# Side-chain substitutions in a minibinder against DNA polymerase III subunit beta

The target is DNA polymerase III subunit beta from Aliivibrio, possibly a single domain of it.

Target sequence: MKKALFASVIMMALSSCQMTSLPQVDWQQDNKIEIMNTHIQLNSAVWIDQMPTIGTEEDESKLNVALTLTSKQVIAPELAIEKVVIRQGDDSWVLTDDEFEVRVHDNHTWEIAGQSFHNITADKLIDIAVQANDEWIIESDVQIDTVY

Starting binder sequence: NEILKKFNSPYYEYEELGSRVLPDGSTIFVAYRRDNIYPLDPDRSELYLEVVRIDPDGENPLKLGEVFLR

Computed backbone of the complex, before any changes:
């Protein structure tokens, strides 16, 4: 039940346990799904700052995501955004709930803003997965915008 | 001077505070950079003070330093 997150707690408690695993993402899912009788669509804005900085190698790239959940219906306030997972090729990683912020813009639009310092290839596409109420919403082949 | 504005985007907005052309023709800019981390809510933007050097042709920007303001 809700205690299924014990694997994460055990990892924090023992640090050497390292039992954290990637969630089982349903990558075949669409960016338009029905949750709690509500049709929700995911759209992703993703960007990275590529201005070179004196004295640094570009080892610490910050990937920014602004994900929008929209619906023609009222999105129930009980909707819980649980995870954001990003995939590039064979690599995937998780933004946990302390690495993103959910903002309810209005009853039909929620925004999820997050940041990741995971190594990525900026000129290749990524896939975005959002878990809400145990359901997956996927946007595939998202282009990373480069800014300076 | 409009050189920095060509780097504006939906995510980054620059406001030049001052600049100086160096003897080699490059320009050093001191500017605010506004990061729109919530594109639908510009009031939630982050603000930085940046120092950037740009080549005479307006190419090859190099960040020399930055300070987070809010």
């Amino acid at each position: 039940m809700k205690k299924a997150l014990f694997a994460s707690v055990i990892m924090m408690a023992l640090s050497s346990c390292q039992m954290t695993s990637l969630p089982q993402v349903d990558w075949q899912q669409d960016n338009k799904i029905e949750i709690m009788n509500t049709h929700i669509q995911l759209n992703s804005a993703v960007w990275i700052d590529q201005m070179p900085t004196i004295g640094t190698e570009e080892d610490e790239s910050k990937l920014n995501v602004a994900l929008t959940l929209t619906s023609k219906q009222v999105i129930a306030p009980e909707l819980a955004i649980e995870k954001v997972v990003i995939r590039q090729g064979d690599d995937s990683w998780v933004l946990t709930d302390d690495e993103f912020e959910v903002r309810v813009h209005d009853n039909h639009t929620w925004e999820i803003a997050g940041q990741s310092f995971h190594n990525i290839t900026a000129d290749k596409l990524i896939d975005i997965a959002v878990q809400a109420n145990d359901e997956w919403i996927i946007e595939s082949d998202v282009q990373i915008d480069t800014v300076y | 001077n409009e050189i920095l504005k060509k780097f504006n985007s939906p995510y980054y907005e620059y406001e030049e505070l001052g600049s100086r052309v160096l003897p080699d023709g490059s320009t050093i800019f001191v500017a605010y950079r506004r990061d729109n981390i919530y594109p639908l809510d510009p009031d939630r933007s982050e603000l930085y003070l940046e120092v950037v050097r740009i080549d005479p042709d307006g190419e090859n920007p190099l960040k020399l330093g930055e300070v987070f303001l809010r």

All structures and binding effects here are model predictions, and experiments might show something different.

Design 1. In this binder, L40F leaves predicted binding about the same. Loop residue L40 rests against the target's T68, whereas phenylalanine meets T109. Nearby, binder E46 gains a salt bridge to target R103 and binder I37 reaches target W47, while binder P39 loses target A66. These gains and losses appear to cancel. The starting sequence remains the parent, the best design so far, on which the next is built.

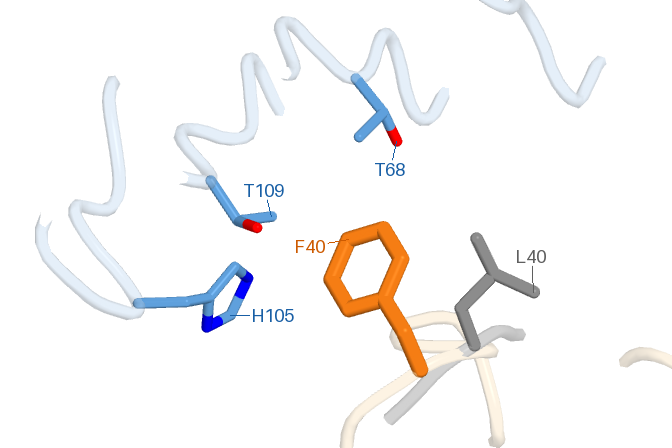
L40F near target T68, H105 and T109, with the old binder laid onto the new pose, the old side chain gray, the new one orange and target residues blue. Here and below, any dashes link polar atoms that lie close in one sampled model; only those that persist from model to model count as bonds in the text.

Design 2. Binding is modelled for Y11W+Y38V, and the pair weakens it. In the parent, loop residue Y11 lies against target W47, D145 and V147 and hydrogen-bonds to D145, while Y38, in another loop, covers target R103, E111 and A113. The variant cannot be placed reliably on the target. Losing the hydroxyl at 11 or the broad ring at 38 could be responsible, and neither substitution is kept.

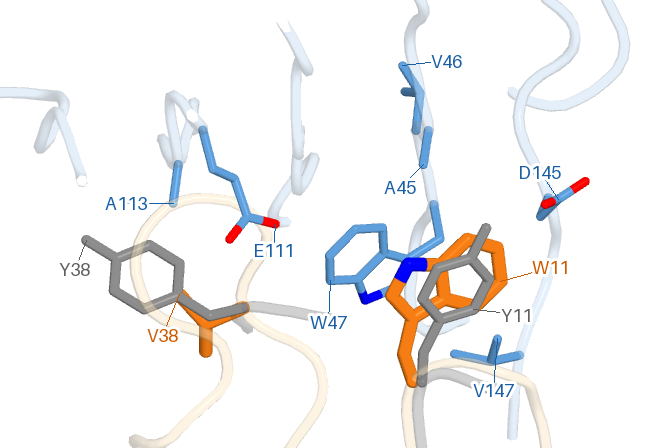
Y11W+Y38V laid onto the parent's pose, with target residues including W47, E111, A113, D145 and V147.

Design 3. Taken alone, the Y12W variant is predicted to bind far more tightly than the parent. Y12, in the first strand, hydrogen-bonds to target D49 and touches V147 and Y148. Tryptophan keeps D49 and V147 as neighbours without that bond, and binder Y14 shifts from target Y148 to M51. The larger indole may cover this surface better, although the contacts do not explain so large a gain. This design becomes the parent.

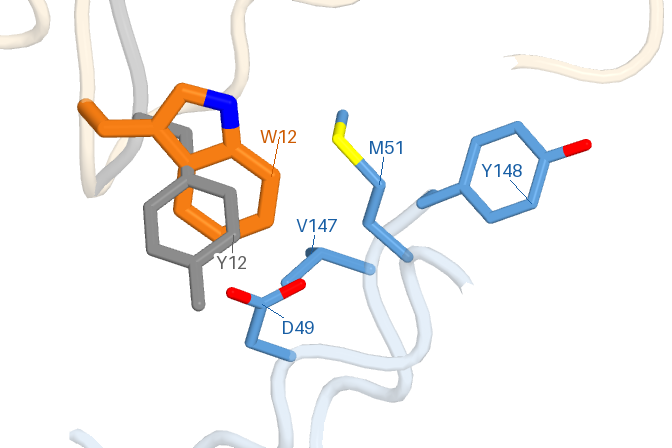
Y12W with target D49, M51, V147 and Y148.

Design 4. In this binder, L64K sharply reduces predicted binding. L64, in the fourth strand, only grazes target I54, yet with lysine no dependable binding mode emerges. A charge may be poorly tolerated beside this nonpolar residue, or the leucine may support the binder's own fold. Leucine stays.

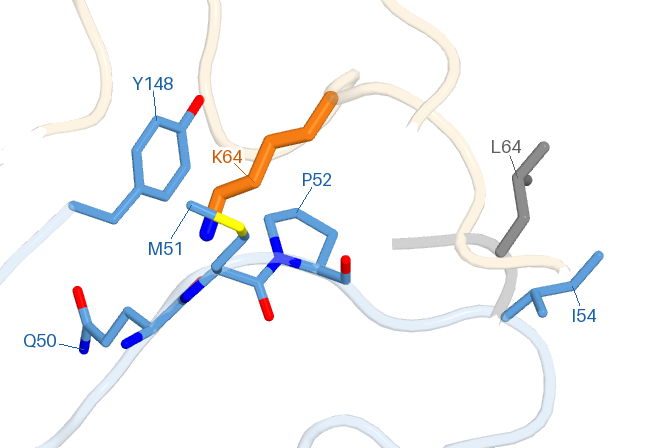
L64K laid onto the parent's pose, with target M51, P52, I54 and Y148.

Design 5. When P39R+K63Y is evaluated, computed binding suffers greatly. The parent's loop residue P39 sits against target A66. K63, in the fourth strand, touches target T53 and forms backbone hydrogen bonds with P52 and I54. The variant's position on the target is uncertain. Arginine may be ill suited to the small, nonpolar A66, or tyrosine may upset the backbone pairing, but the two cannot be separated here. Both are discarded.

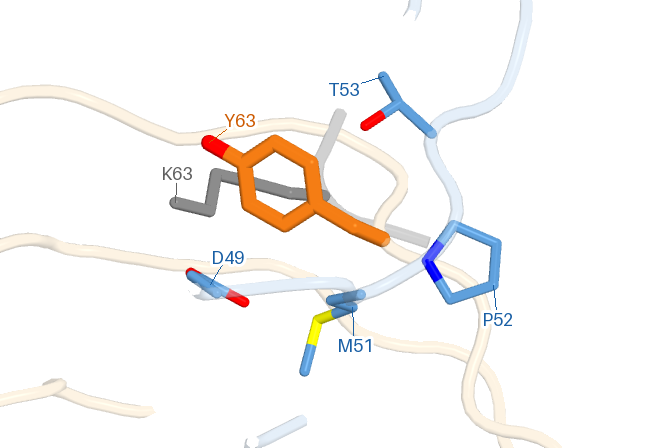
K63Y with target D49, M51, P52 and T53.

Design 6. On its own, F7P is expected to bind far less tightly than the parent. F7, in the first helix, rests against target Y148, whereas proline makes no lasting contact. The binder shifts, and its Y11 leaves target V147 and D145, hydrogen bond included, and meets A66. Proline removes the aromatic ring and probably distorts the helix, since it lacks a backbone NH. Phenylalanine is retained.

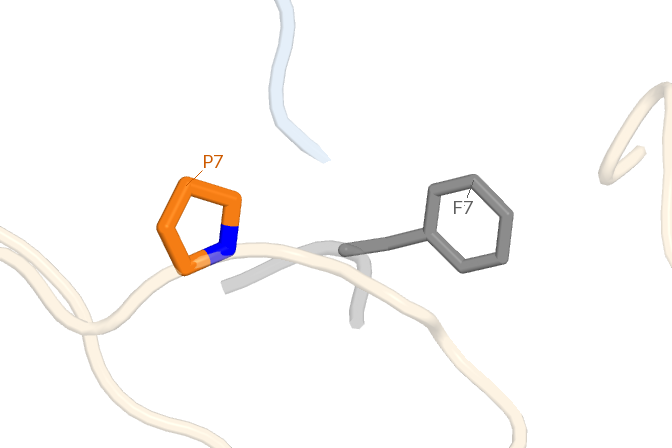
F7P, with the old binder laid onto the new pose and no target residue close enough to be drawn.

Design 7. In this binder, P39L boosts predicted binding. Leucine keeps proline's contact with target A66, extends to W47 and forms a backbone hydrogen bond to E111. Binder Y38 also gains a hydrogen bond to target E101, and binder L40 reaches target H105. A longer nonpolar side chain and a freed backbone NH plausibly seat the whole loop better. P39L is carried forward.

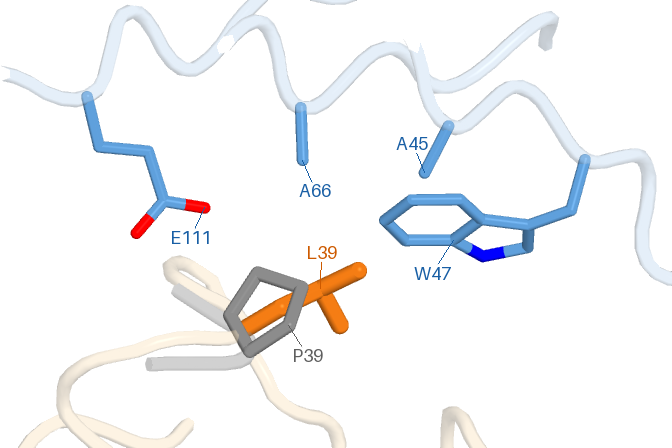
P39L with target A45, W47, A66 and E111.

Design 8. Binding is computed for N36Y+R44Y, which improves it. Position 36, in the second strand, only brushes target W47 with either side chain. Loop residue R44 forms a salt bridge with target E101 but also lies near the like charge of R103. Tyrosine gives up the bridge, lies against R103 and hydrogen-bonds to it. Replacing repulsion with an aromatic partner for arginine is a plausible benefit, though neither substitution is tested alone. Both enter the parent.

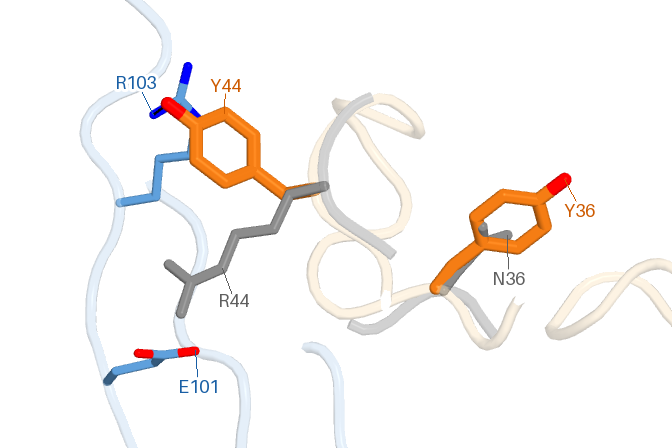
N36Y+R44Y with target E101 and R103.

Design 9. The Y11N+L40Q variant is predicted to bind much less tightly than the parent. Binder Y11 covers target W47 and V147 and hydrogen-bonds to D145. Binder L40 lies against target H105 and E111, with a backbone hydrogen bond to the latter. With polar amides at both positions, no trustworthy arrangement is found. Lost nonpolar surface is a likely cause, but its share at each site is unknown. The parent stands.

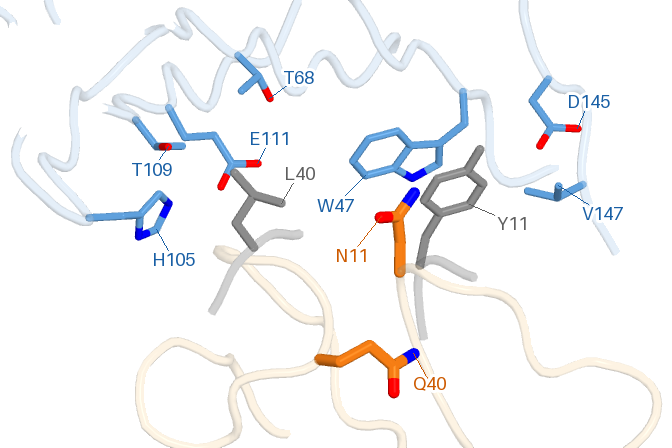
Y11N+L40Q laid onto the parent's pose, with target residues including W47, H105, E111, D145 and V147.

Design 10. In this binder, Y11F reduces predicted binding. Phenylalanine keeps the ring contacts with target W47, D145 and V147 but cannot hydrogen-bond to D145, and binder S9 loses touch with target V147. Since only the hydroxyl is removed, its bond to the carboxylate appears to matter. Tyrosine stays.

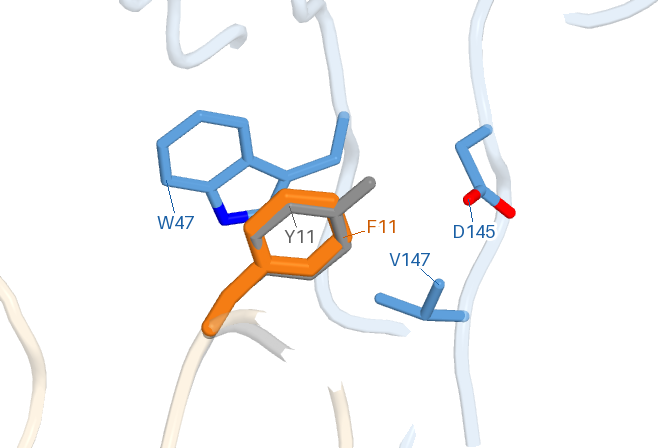
Y11F with target W47, D145 and V147.

Design 11. Binding is modelled for Y44W, which neither helps nor hurts appreciably. Tryptophan still lies against target R103 but lacks tyrosine's hydrogen bond, while binder D41 gains contact with the same arginine. Either aromatic face seems to serve, and the hydrogen bond appears dispensable or compensated. The parent keeps Y44.

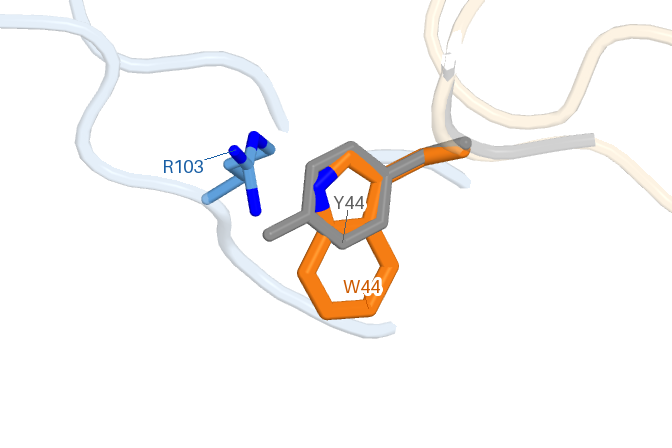
Y44W with target R103.

Design 12. Taken alone, the L64W variant is expected to bind about as tightly as the parent. Both side chains touch target I54, and the larger ring finds no further partner. Together with L64K, this suggests that nonpolar character matters more than size here. The substitution is not adopted.

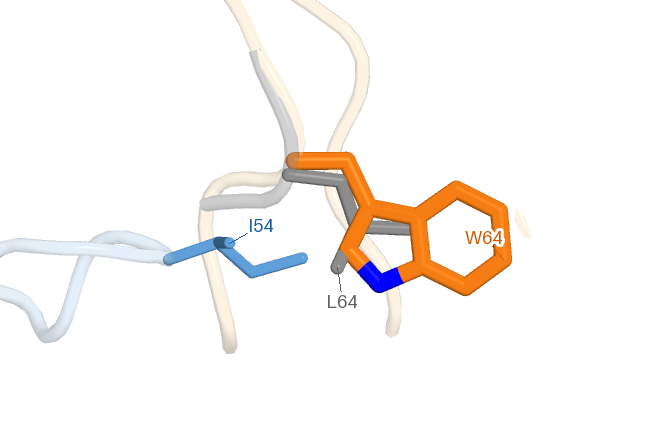
L64W with target I54.

Design 13. In this binder, Y14F hardly alters predicted binding. Either ring at this first-strand position rests against target M51, although binder S9 loses its contact with target V147. Unlike that of binder Y11, this hydroxyl has no hydrogen-bond partner on the target in the parent, which probably makes it expendable. The parent is unchanged.

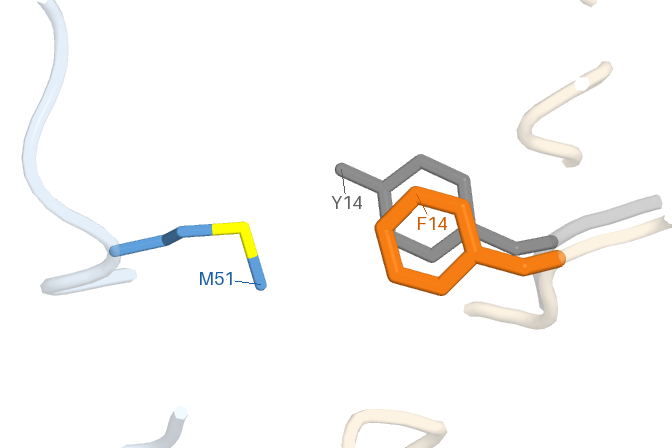
Y14F with target M51.

Design 14. When D41G is evaluated, computed binding falls steeply. Loop residue D41 forms a salt bridge with target R103, whereas glycine makes only a glancing contact with H105. The lost charge pair is the simplest explanation, and glycine's flexibility may also loosen the loop. Aspartate is retained.

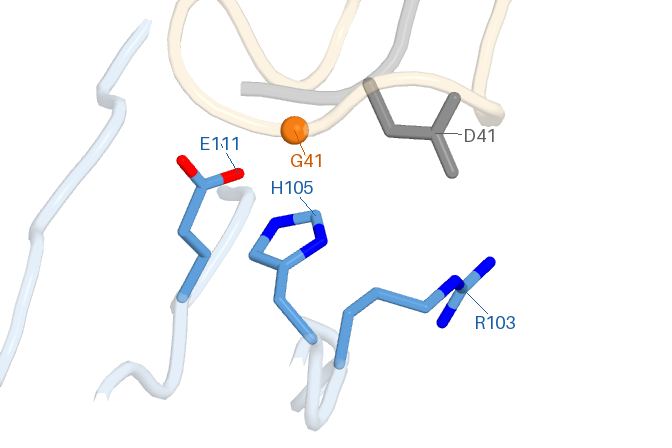
D41G with target R103, H105 and E111.

Design 15. On its own, S9N is predicted to bind more tightly than the parent. Serine and asparagine at this loop position both touch target V147, so the contacts do not account for the gain. Asparagine may favor the local backbone shape, but that is conjecture. This design becomes the parent.

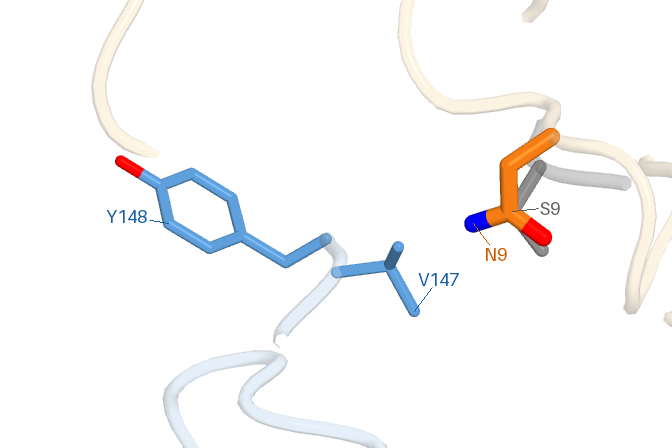
S9N with target V147 and Y148.

Design 16. In this binder, K63T greatly reduces predicted binding. K63 lies along target M51 and T53 while its backbone pairs with P52 and I54, and the threonine variant has no reliable placement. Threonine could form the same backbone bonds, so the reach or charge of lysine probably matters. This also suggests that K63Y could have contributed to the loss in design 5. Lysine stays.

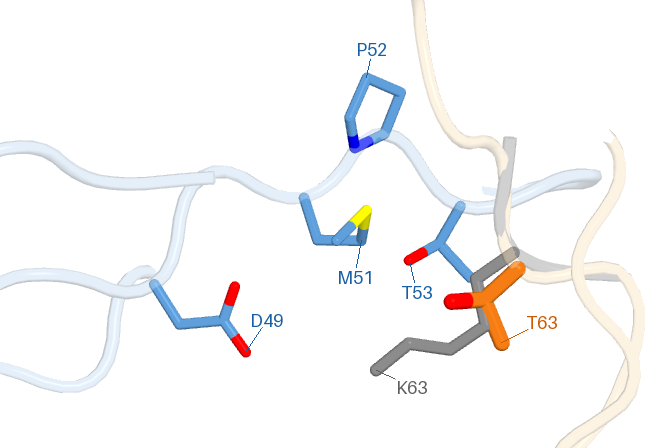
K63T laid onto the parent's pose, with target D49, M51, P52 and T53.

The best design overall is design 15, which carries S9N+Y12W+N36Y+P39L+R44Y. It is predicted to bind far better than the starting binder, with a confidently modelled interface.

Final binder sequence: NEILKKFNNPYWEYEELGSRVLPDGSTIFVAYRRDYIYLLDPDYSELYLEVVRIDPDGENPLKLGEVFLR

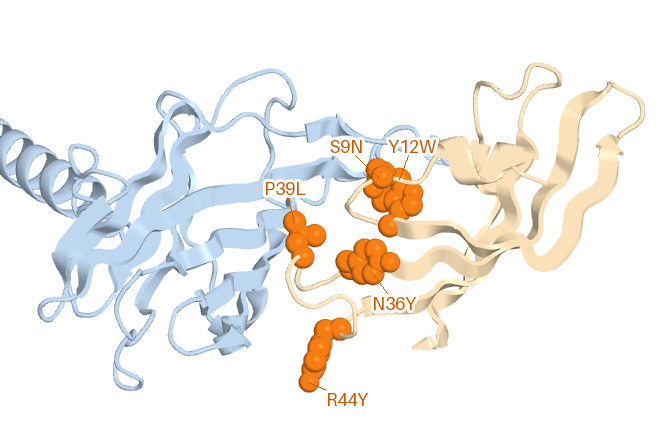
The final complex, with the target pale blue, the binder pale orange and the side chains that differ from the start shown as orange spheres.

Around target W47, D145, V147 and Y148, the predictions favor aromatic binder residues: F7 on an intact helix, Y11 with its hydroxyl bonded to D145, and tryptophan at 12. Asparagine is preferred to serine at 9, for unclear reasons. Against target M51, either tyrosine or phenylalanine serves at 14.

For the binder loop facing target A66, R103, H105 and E111, they favor leucine at 39, a nonpolar residue at 40 and aspartate at 41 to pair with R103. An aromatic residue at 44 also suits that arginine, although its benefit is seen only together with N36Y. Binder Y38 spans much of this surface but is never substituted alone.

Along the target's M51 to I54 loop, the predictions favor backbone pairing with lysine at binder position 63 and a nonpolar residue at 64. They disfavor proline at 7, loss of the hydroxyl at 11, glycine at 41, threonine at 63 and lysine at 64.